Editing a minibinder against the RteC protein

The target is the RteC protein, or possibly one domain of it. Its site combines helices and loops, with hydrophobic side chains flanked by charged ones.

Target sequence: MNEFYPNNQRQQDEAERKDRMNKAIGQLGKEMEQLLKLTPEHKNYYWKGTTTDLIEMVYDTYMMCELRDRRGCPFTFKHMIHHVCSVLHVYEPRNPRAYVHRARMRKEVRQTAFLDRYAALMRHDSNPMKSLIGRVSGRD

Starting binder, 67 residues with two helices joined by a loop: MREQIRSTRRRMETAVARYEEAEREGRENGRSPRRTRRELAILVDMYARLRELLRRLERELAAAEAQ

Backbone model:
Amino acid sequence: MNEFYPNNQRQQDEAERKDRMNKAIGQLGKEMEQLLKLTPEHKNYYWKGTTTDLIEMVYDTYMMCELRDRRGCPFTFKHMIHHVCSVLHVYEPRNPRAYVHRARMRKEVRQTAFLDRYAALMRHDSNPMKSLIGRVSGRD
Amino acid sequence: MREQIRSTRRRMETAVARYEEAEREGRENGRSPRRTRRELAILVDMYARLRELLRRLERELAAAEAQ
């Protein structure tokens, strides 16, 4: 058993970590809701992350089970992927669930999970999505 | 409180829809049964957690209305 003070510090640190993760997924859900409202006719946005990052983000927010379309129907994963890839100009993968499973099944960590990286960014930036989505202005 | 109960019920309904979608896609796309079972397990766990939350919210509402 650790000393009483170190044990309390670990419990406090664990609680703070969980709170940051909950805030991160909640904030991502709000951003996803906004992305799902964009039309593909907005041709100036692009995704600065990897395709796997984007698919992980869509999957994590899809699995929150909170997002519904204008008619109150739950979005399907394929619909969310199609829409988000369209508005952010990412080539839509034929099997987007394969990207999620690949990321979750890695034996060696090449990159931490997107949600963990997003939560880390939120420690210093209230909305890291602004840095992950760019606008092409004055080009072509 | 009642809005939280309604929201939780909607999330539970959505989790069922997600379960059905994952099961259907696994069958139609020839996905590994292992990958399908893993995703289904996540959704079952989500549903169970939402059910516990709903039971707690319903108890809190009943207590508030009894006063």
């Amino acid at each position: 058993m650790n000393e009483f003070y170190p044990n309390n510090q670990r419990q406090q640190d664990e609680a703070e970590r969980k709170d940051r993760m909950n805030k991160a997924i909640g904030q991502l859900g709000k951003e996803m809701e906004q992305l799902l409202k964009l039309t593909p006719e907005h041709k100036n946005y692009y995704w600065k992350g990897t395709t796997t990052d984007l698919i992980e983000m869509v999957y994590d927010t899809y699995m929150m089970c909170e997002l519904r379309d204008r008619r109150g129907c739950p979005f399907t994963f394929k619909h969310m992927i199609h829409h988000v890839c369209s508005v952010l100009h990412v080539y839509e993968p034929r099997n987007p669930r394969a990207y999620v499973h690949r990321a979750r099944m890695r034996k060696e960590v090449r990159q931490t999970a997107f949600l963990d990286r997003y939560a880390a960014l939120m420690r210093h930036d209230s909305n890291p999505m602004k840095s992950l989505i760019g606008r092409v202005s004055g080009r072509d | 409180m009642r809005e939280q109960i309604r929201s939780t019920r909607r999330r539970m309904e959505t989790a069922v829809a997600r379960y059905e979608e994952a099961e259907r896609e696994g069958r139609e796309n020839g996905r590994s049964p292992r990958r399908t079972r893993r995703e289904l397990a996540i959704l079952v766990d989500m549903y169970a957690r939402l059910r516990e939350l709903l039971r707690r919210l319903e108890r809190e509402l009943a207590a508030a209305e009894a006063q």

All structures and outcomes here are computed, and none has been checked by experiment. Residues named from 59 upward belong to the target, while lower numbers and all edits belong to the binder.

1. Problem: What follows from E to G at position 25, N to Q at 29 and R to Q at 31? Solution: The variant is far less likely to bind, by the model, and the start remains the running best. E25 in the first helix originally forms a salt bridge with target R97, loop residue R31 rests against that same arginine, and N29 has no stable contact. The variant cannot be placed reliably, and no single edit can be blamed.

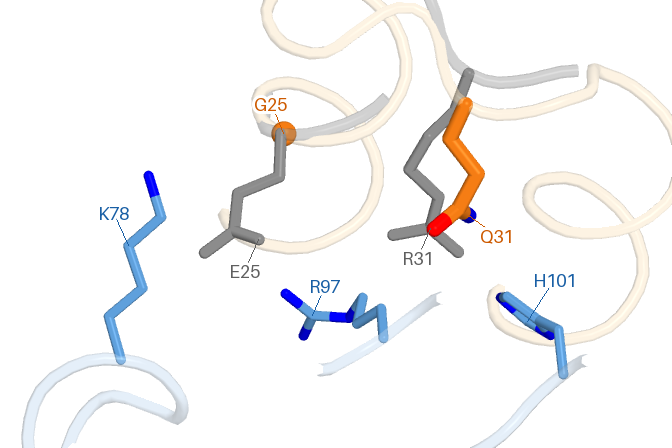
R to Q at position 31 and E to G at 25 are overlaid on the earlier pose, with old side chains gray, new ones orange and target K78, R97 and H101 blue. The close-ups each come from a single predicted structure, whose polar contacts are dashed; the text follows the consensus of the predictions, so the two can differ.

2. Problem: Does R to E at position 34 matter? Solution: Predicted binding is about as likely as before, and the edit is dropped. Neither side chain at this second-helix position steadily touches the target, which may explain why charge reversal is tolerated.

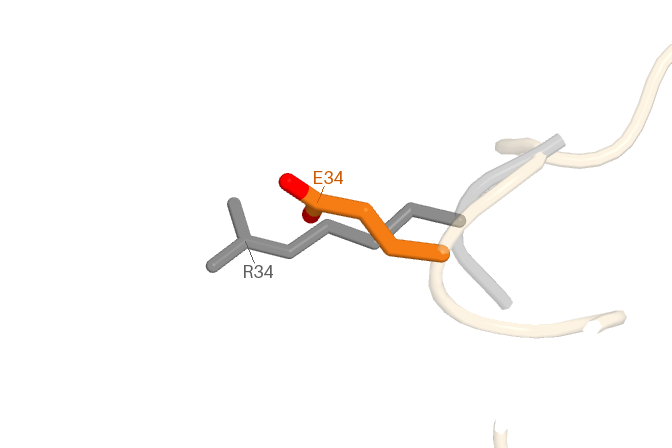
R to E at position 34 appears with no target residue nearby.

3. Problem: What does E to Q at position 39 do? Solution: The model finds binding far less likely, so E39 stays. From the second helix, this glutamate lies against target Y59 and pairs with R97. Glutamine has a similar shape but yields no dependable placement, suggesting that the negative charge matters.

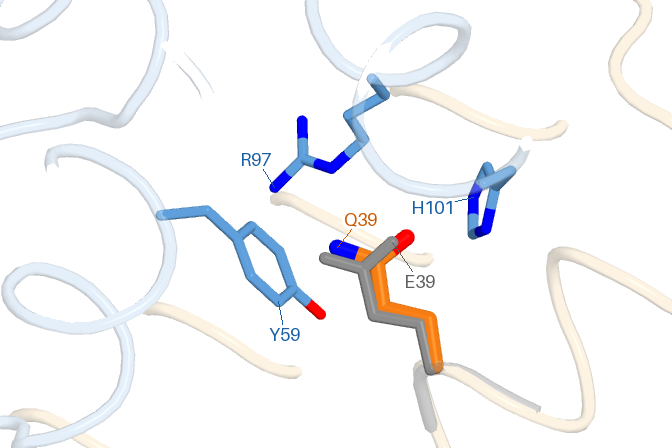
E to Q at position 39 is overlaid on the earlier pose beside target Y59, R97 and H101.

4. Problem: How does R to K at position 11 fare? Solution: The modelled chance of binding hardly moves, and R11 stays. Lysine on the first helix keeps the salt bridge to target E66, trading a hydrogen bond with the M64 backbone for contact with C65. Either positive side chain appears adequate.

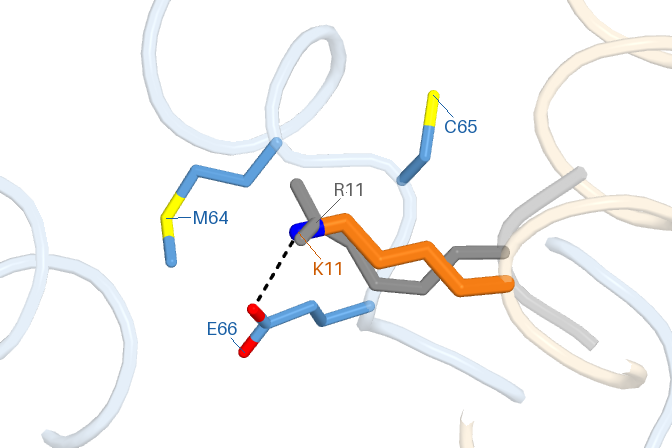
R to K at position 11 is shown with target M64, C65 and E66.

5. Problem: What about E to D at position 25, R to E at 34 and R to G at 35? Solution: By the model, this design is far more likely to bind, and it becomes the running best. D25 touches target R97 without the former salt bridge, E34 meets M105, and G35 gives up most of arginine's contact with H101. Binder E39 gains a hydrogen bond to H101, while R31 stops pressing against the like-charged R97. Those shifts may help, but credit cannot be assigned, although the edit at 34 alone changes little.

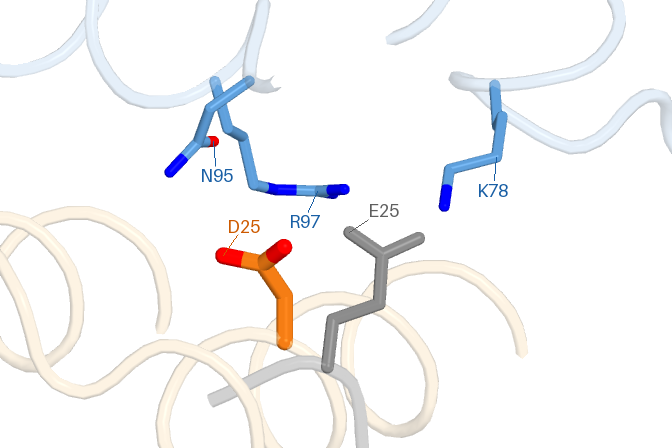
E to D at position 25 is shown with target K78, N95 and R97.

6. Problem: What comes of R to K at position 18? Solution: Binding is predicted to be about equally likely, so the edit is set aside. Both first-helix side chains lie against target Y62 and hydrogen-bond to its backbone, but lysine moves a second backbone bond from F75 to M63. Gains and losses elsewhere may cancel.

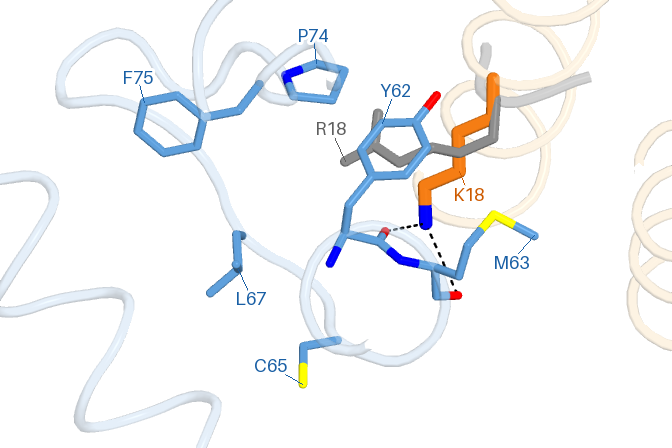
R to K at position 18 appears with target Y62, M63 and F75.

7. Problem: How do R to S at position 31 and T to N at 36 fare? Solution: The pair is more likely to bind, by the model, and is carried forward. Position 31 still only grazes target N95, now also A98, and position 36 still brushes H101. These faint contacts explain little, though binder E39 now nestles against M63 and H101, suggesting an indirect benefit.

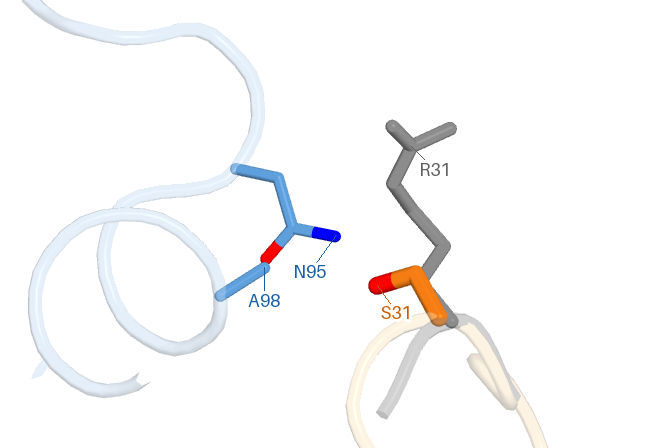
R to S at position 31 is shown with target N95 and A98.

8. Problem: What does R to V at position 18 do? Solution: Binding becomes more likely in the model, and V18 joins the running best. Valine gives up hydrogen bonds to the target backbone at Y62 and F75 and sits against Y62 and C65. Binder A15 now also meets C65, and E21 rests on F77. A compact hydrophobic side chain may let this helix settle more snugly.

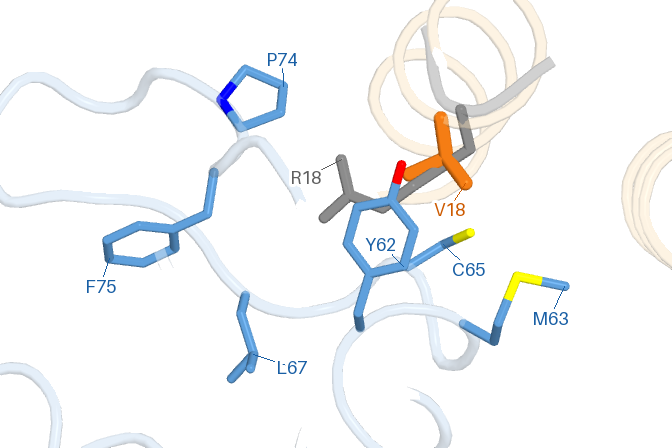
R to V at position 18 appears with target Y62, C65 and F75.

9. Problem: What follows from E to W at position 13, E to D at 21 and E to K at 39? Solution: The model rates binding far less likely, and the edits are discarded. In the running best, E13 pairs with target R68, while E21 and E39 both pair with R97. The variant has no reliable placement. Lysine could repel R97, but its effect is not isolated.

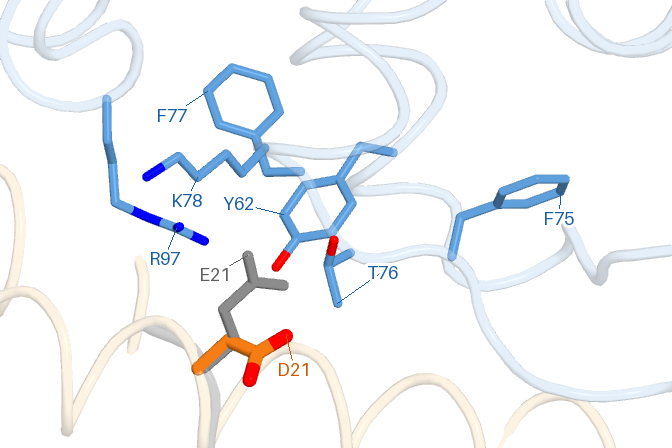
E to D at position 21 is overlaid on the earlier pose near target Y62, F77 and R97.

10. Problem: What about E to K at position 21, N to Q at 36 and M to W at 46? Solution: This variant is far less likely to bind, by the model, and is dropped. Beforehand, first-helix E21 hydrogen-bonds to target Y62 and the F77 backbone, N36 skims H101, and M46 rests on C65. No convincing complex emerges afterward, perhaps because of positive charge beside R97 or tryptophan's bulk.

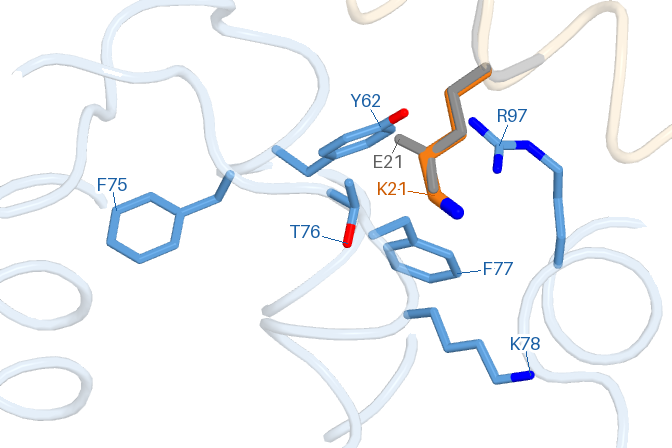
E to K at position 21 is overlaid on the earlier pose near target Y62, F77 and R97.

11. Problem: How does L to F at position 43 fare? Solution: Predicted binding is far less likely, so L43 stays. Leucine in the second helix contacts target M63, and phenylalanine reaches C65 as well. Meanwhile, binder R11 loses its packing against C65, and E21 against Y62. The ring may disturb the fit, though the contacts hardly explain so large a drop.

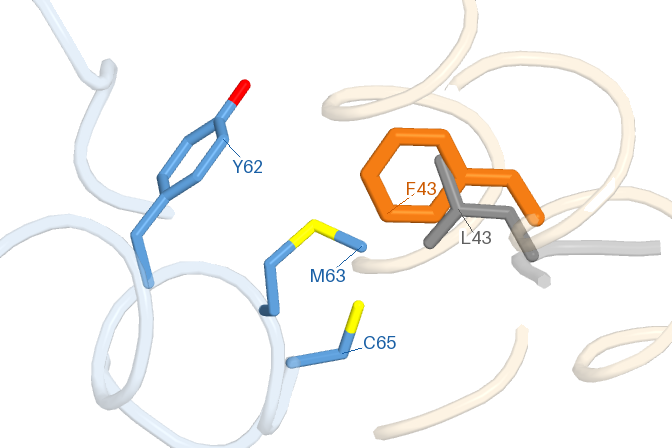
L to F at position 43 is shown with target Y62, M63 and C65.

12. Problem: Does T to V at position 14 matter? Solution: The model sees essentially no change in the likelihood of binding, and T14 stays. Similar in size, valine keeps the first helix against target C65 and P74, replacing a hydrogen bond to R68 with simple contact. Shape seems to count more than the hydroxyl.

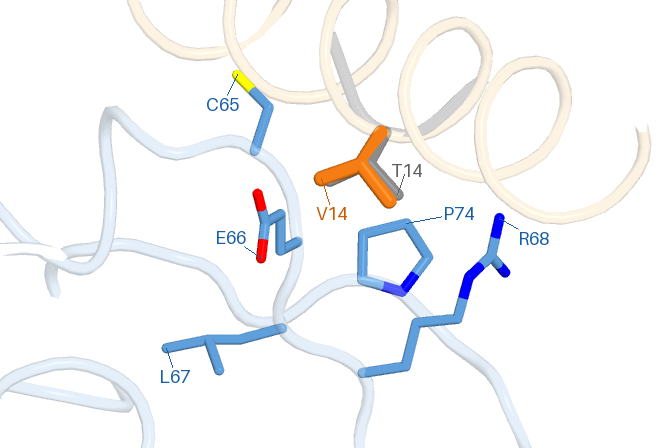
T to V at position 14 appears with target C65, R68 and P74.

13. Problem: What comes of A to V at position 15 and E to L at 21? Solution: The pair is less likely to bind, by the model, and is not kept. Position 15 still touches target C65. Leucine retains only the T76 contact, losing glutamate's hydrogen bonds and salt bridge. That loss is a plausible but unisolated cause.

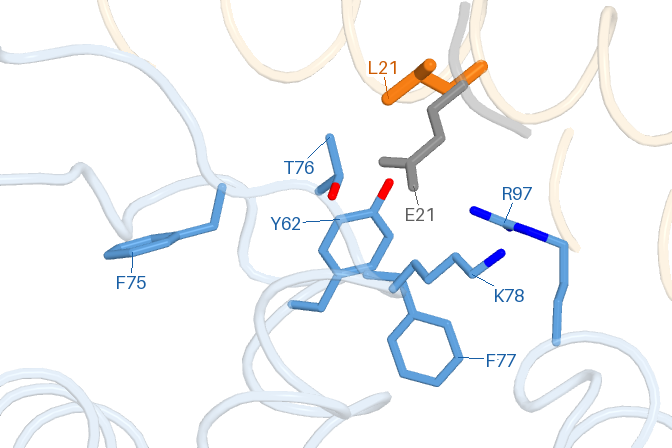
E to L at position 21 is shown with target Y62, T76 and R97.

14. Problem: What about N to D at position 36, I to T at 42 and L to F at 43? Solution: Binding is computed to be less likely, leaving the running best unchanged. I42 and L43 both lean on target M63, whereas T42 only grazes it and Y59, and F43 makes no stable contact. D36 loses a faint touch on H101. Reduced hydrophobic contact along the second helix may be responsible.

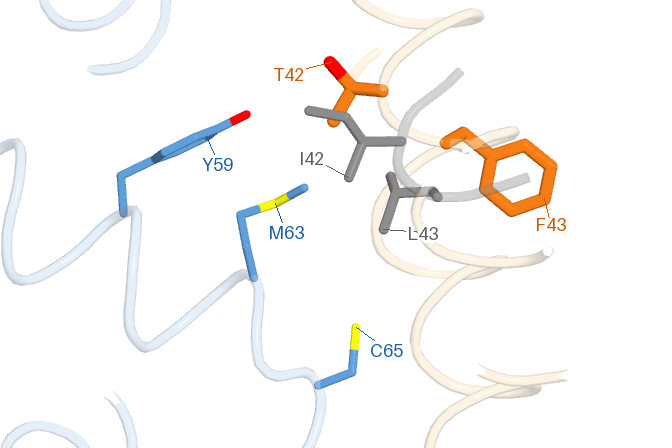
I to T at position 42 and L to F at 43 appear with target Y59, M63 and C65.

15. Problem: What follows from R to H at position 11, D to E at 25 and E to L at 39? Solution: The model makes binding far less likely, and none is kept. No trustworthy placement is found. Histidine may weaken pairing with target E66, position 25 lengthens beside R97, and leucine cannot reproduce E39's polar bonds to Y59, R97 and H101.

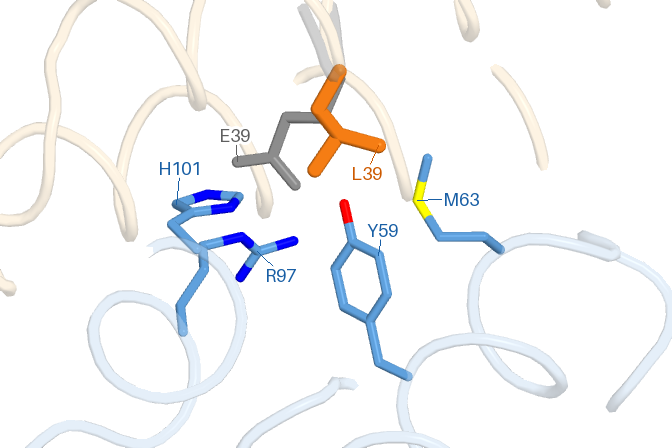
E to L at position 39 is overlaid on the earlier pose beside target Y59, R97 and H101.

16. Problem: How do R to Y at position 11 and E to A at 21 fare? Solution: Together they leave binding far less likely in the model and are discarded. The edits remove the charges that pair with target E66 and R97, respectively. Either loss could contribute, since the variant's placement is too uncertain to interpret.

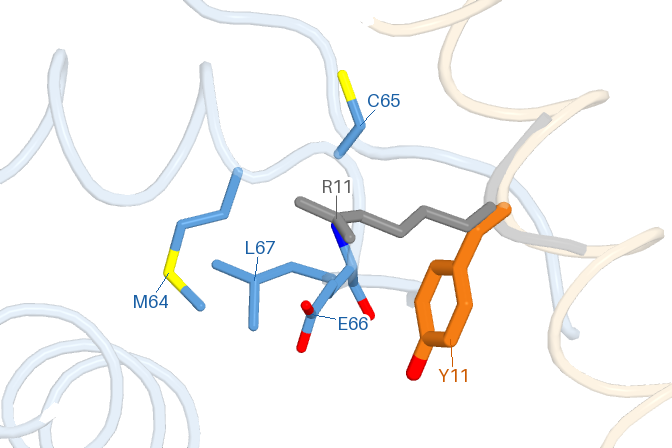
R to Y at position 11 is overlaid on the earlier pose near target M64, C65 and E66.

17. Problem: What comes of E to L at position 21, D to E at 25 and E to I at 39? Solution: By the model, the variant is far less likely to bind, so the running best stands. L21 touches target P74 and T76, and I39 touches Y59, M63 and R97, but both glutamates' polar bonds vanish. E25 gains a salt bridge to R97 and a hydrogen bond to the K78 backbone, apparently without compensating.

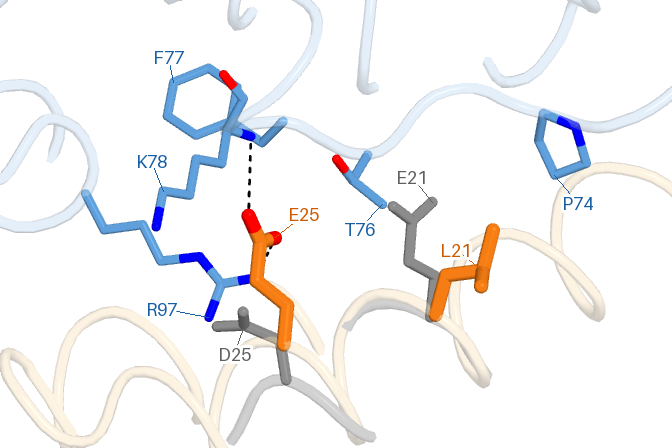
E to L at position 21 and D to E at 25 appear near target T76, K78 and R97, with the old binder overlaid on the new pose.

18. Problem: What about D to P at position 25 and N to Q at 36? Solution: Predicted binding is less likely, and the pair is dropped. Position 25 loses contact with target R97, and position 36 no longer brushes H101. Binder E21 also stops packing against Y62 and F77. Proline may distort the first helix, though it is not tested alone.

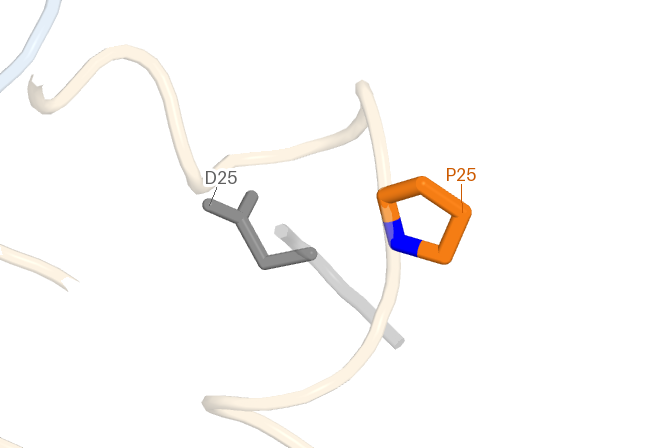
D to P at position 25 appears with the old binder overlaid on the new pose and no target residue nearby.

The overall best is the design from step 8, which the model rates far more likely to bind than the start. It carries V18, D25, S31, E34, G35 and N36.

Final sequence: MREQIRSTRRRMETAVAVYEEAERDGRENGSSPEGNRRELAILVDMYARLRELLRRLERELAAAEAQ

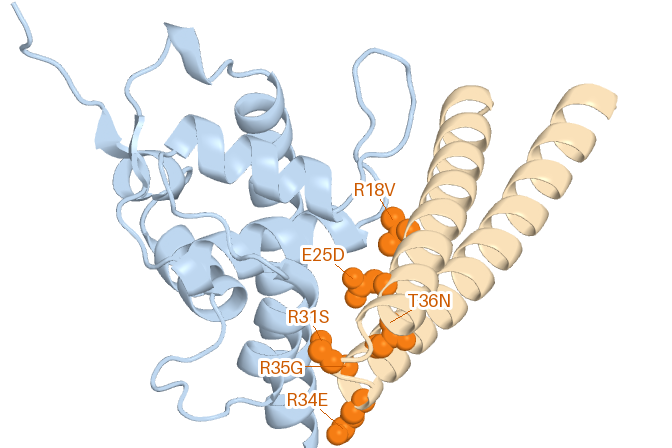
The final complex shows the target in pale blue, the binder in pale orange and side chains that differ from the start as orange spheres.

The predictions favor glutamates at binder positions 21 and 39, both pairing with target R97 and hydrogen-bonding to nearby residues. The evidence is cleanest at 39, since 21 is never edited alone. They also favor compact valine at 18 against target Y62 and C65, with aliphatic I42 and L43 against M63. Position 11 accepts arginine or lysine opposite target E66, and position 14 accepts threonine or valine. Smaller residues at 25, 31 and 35 are favored only as parts of the combinations carried forward. The predictions argue against removing or reversing either key glutamate's charge, against phenylalanine at 43 and, less certainly, against proline or glycine at 25.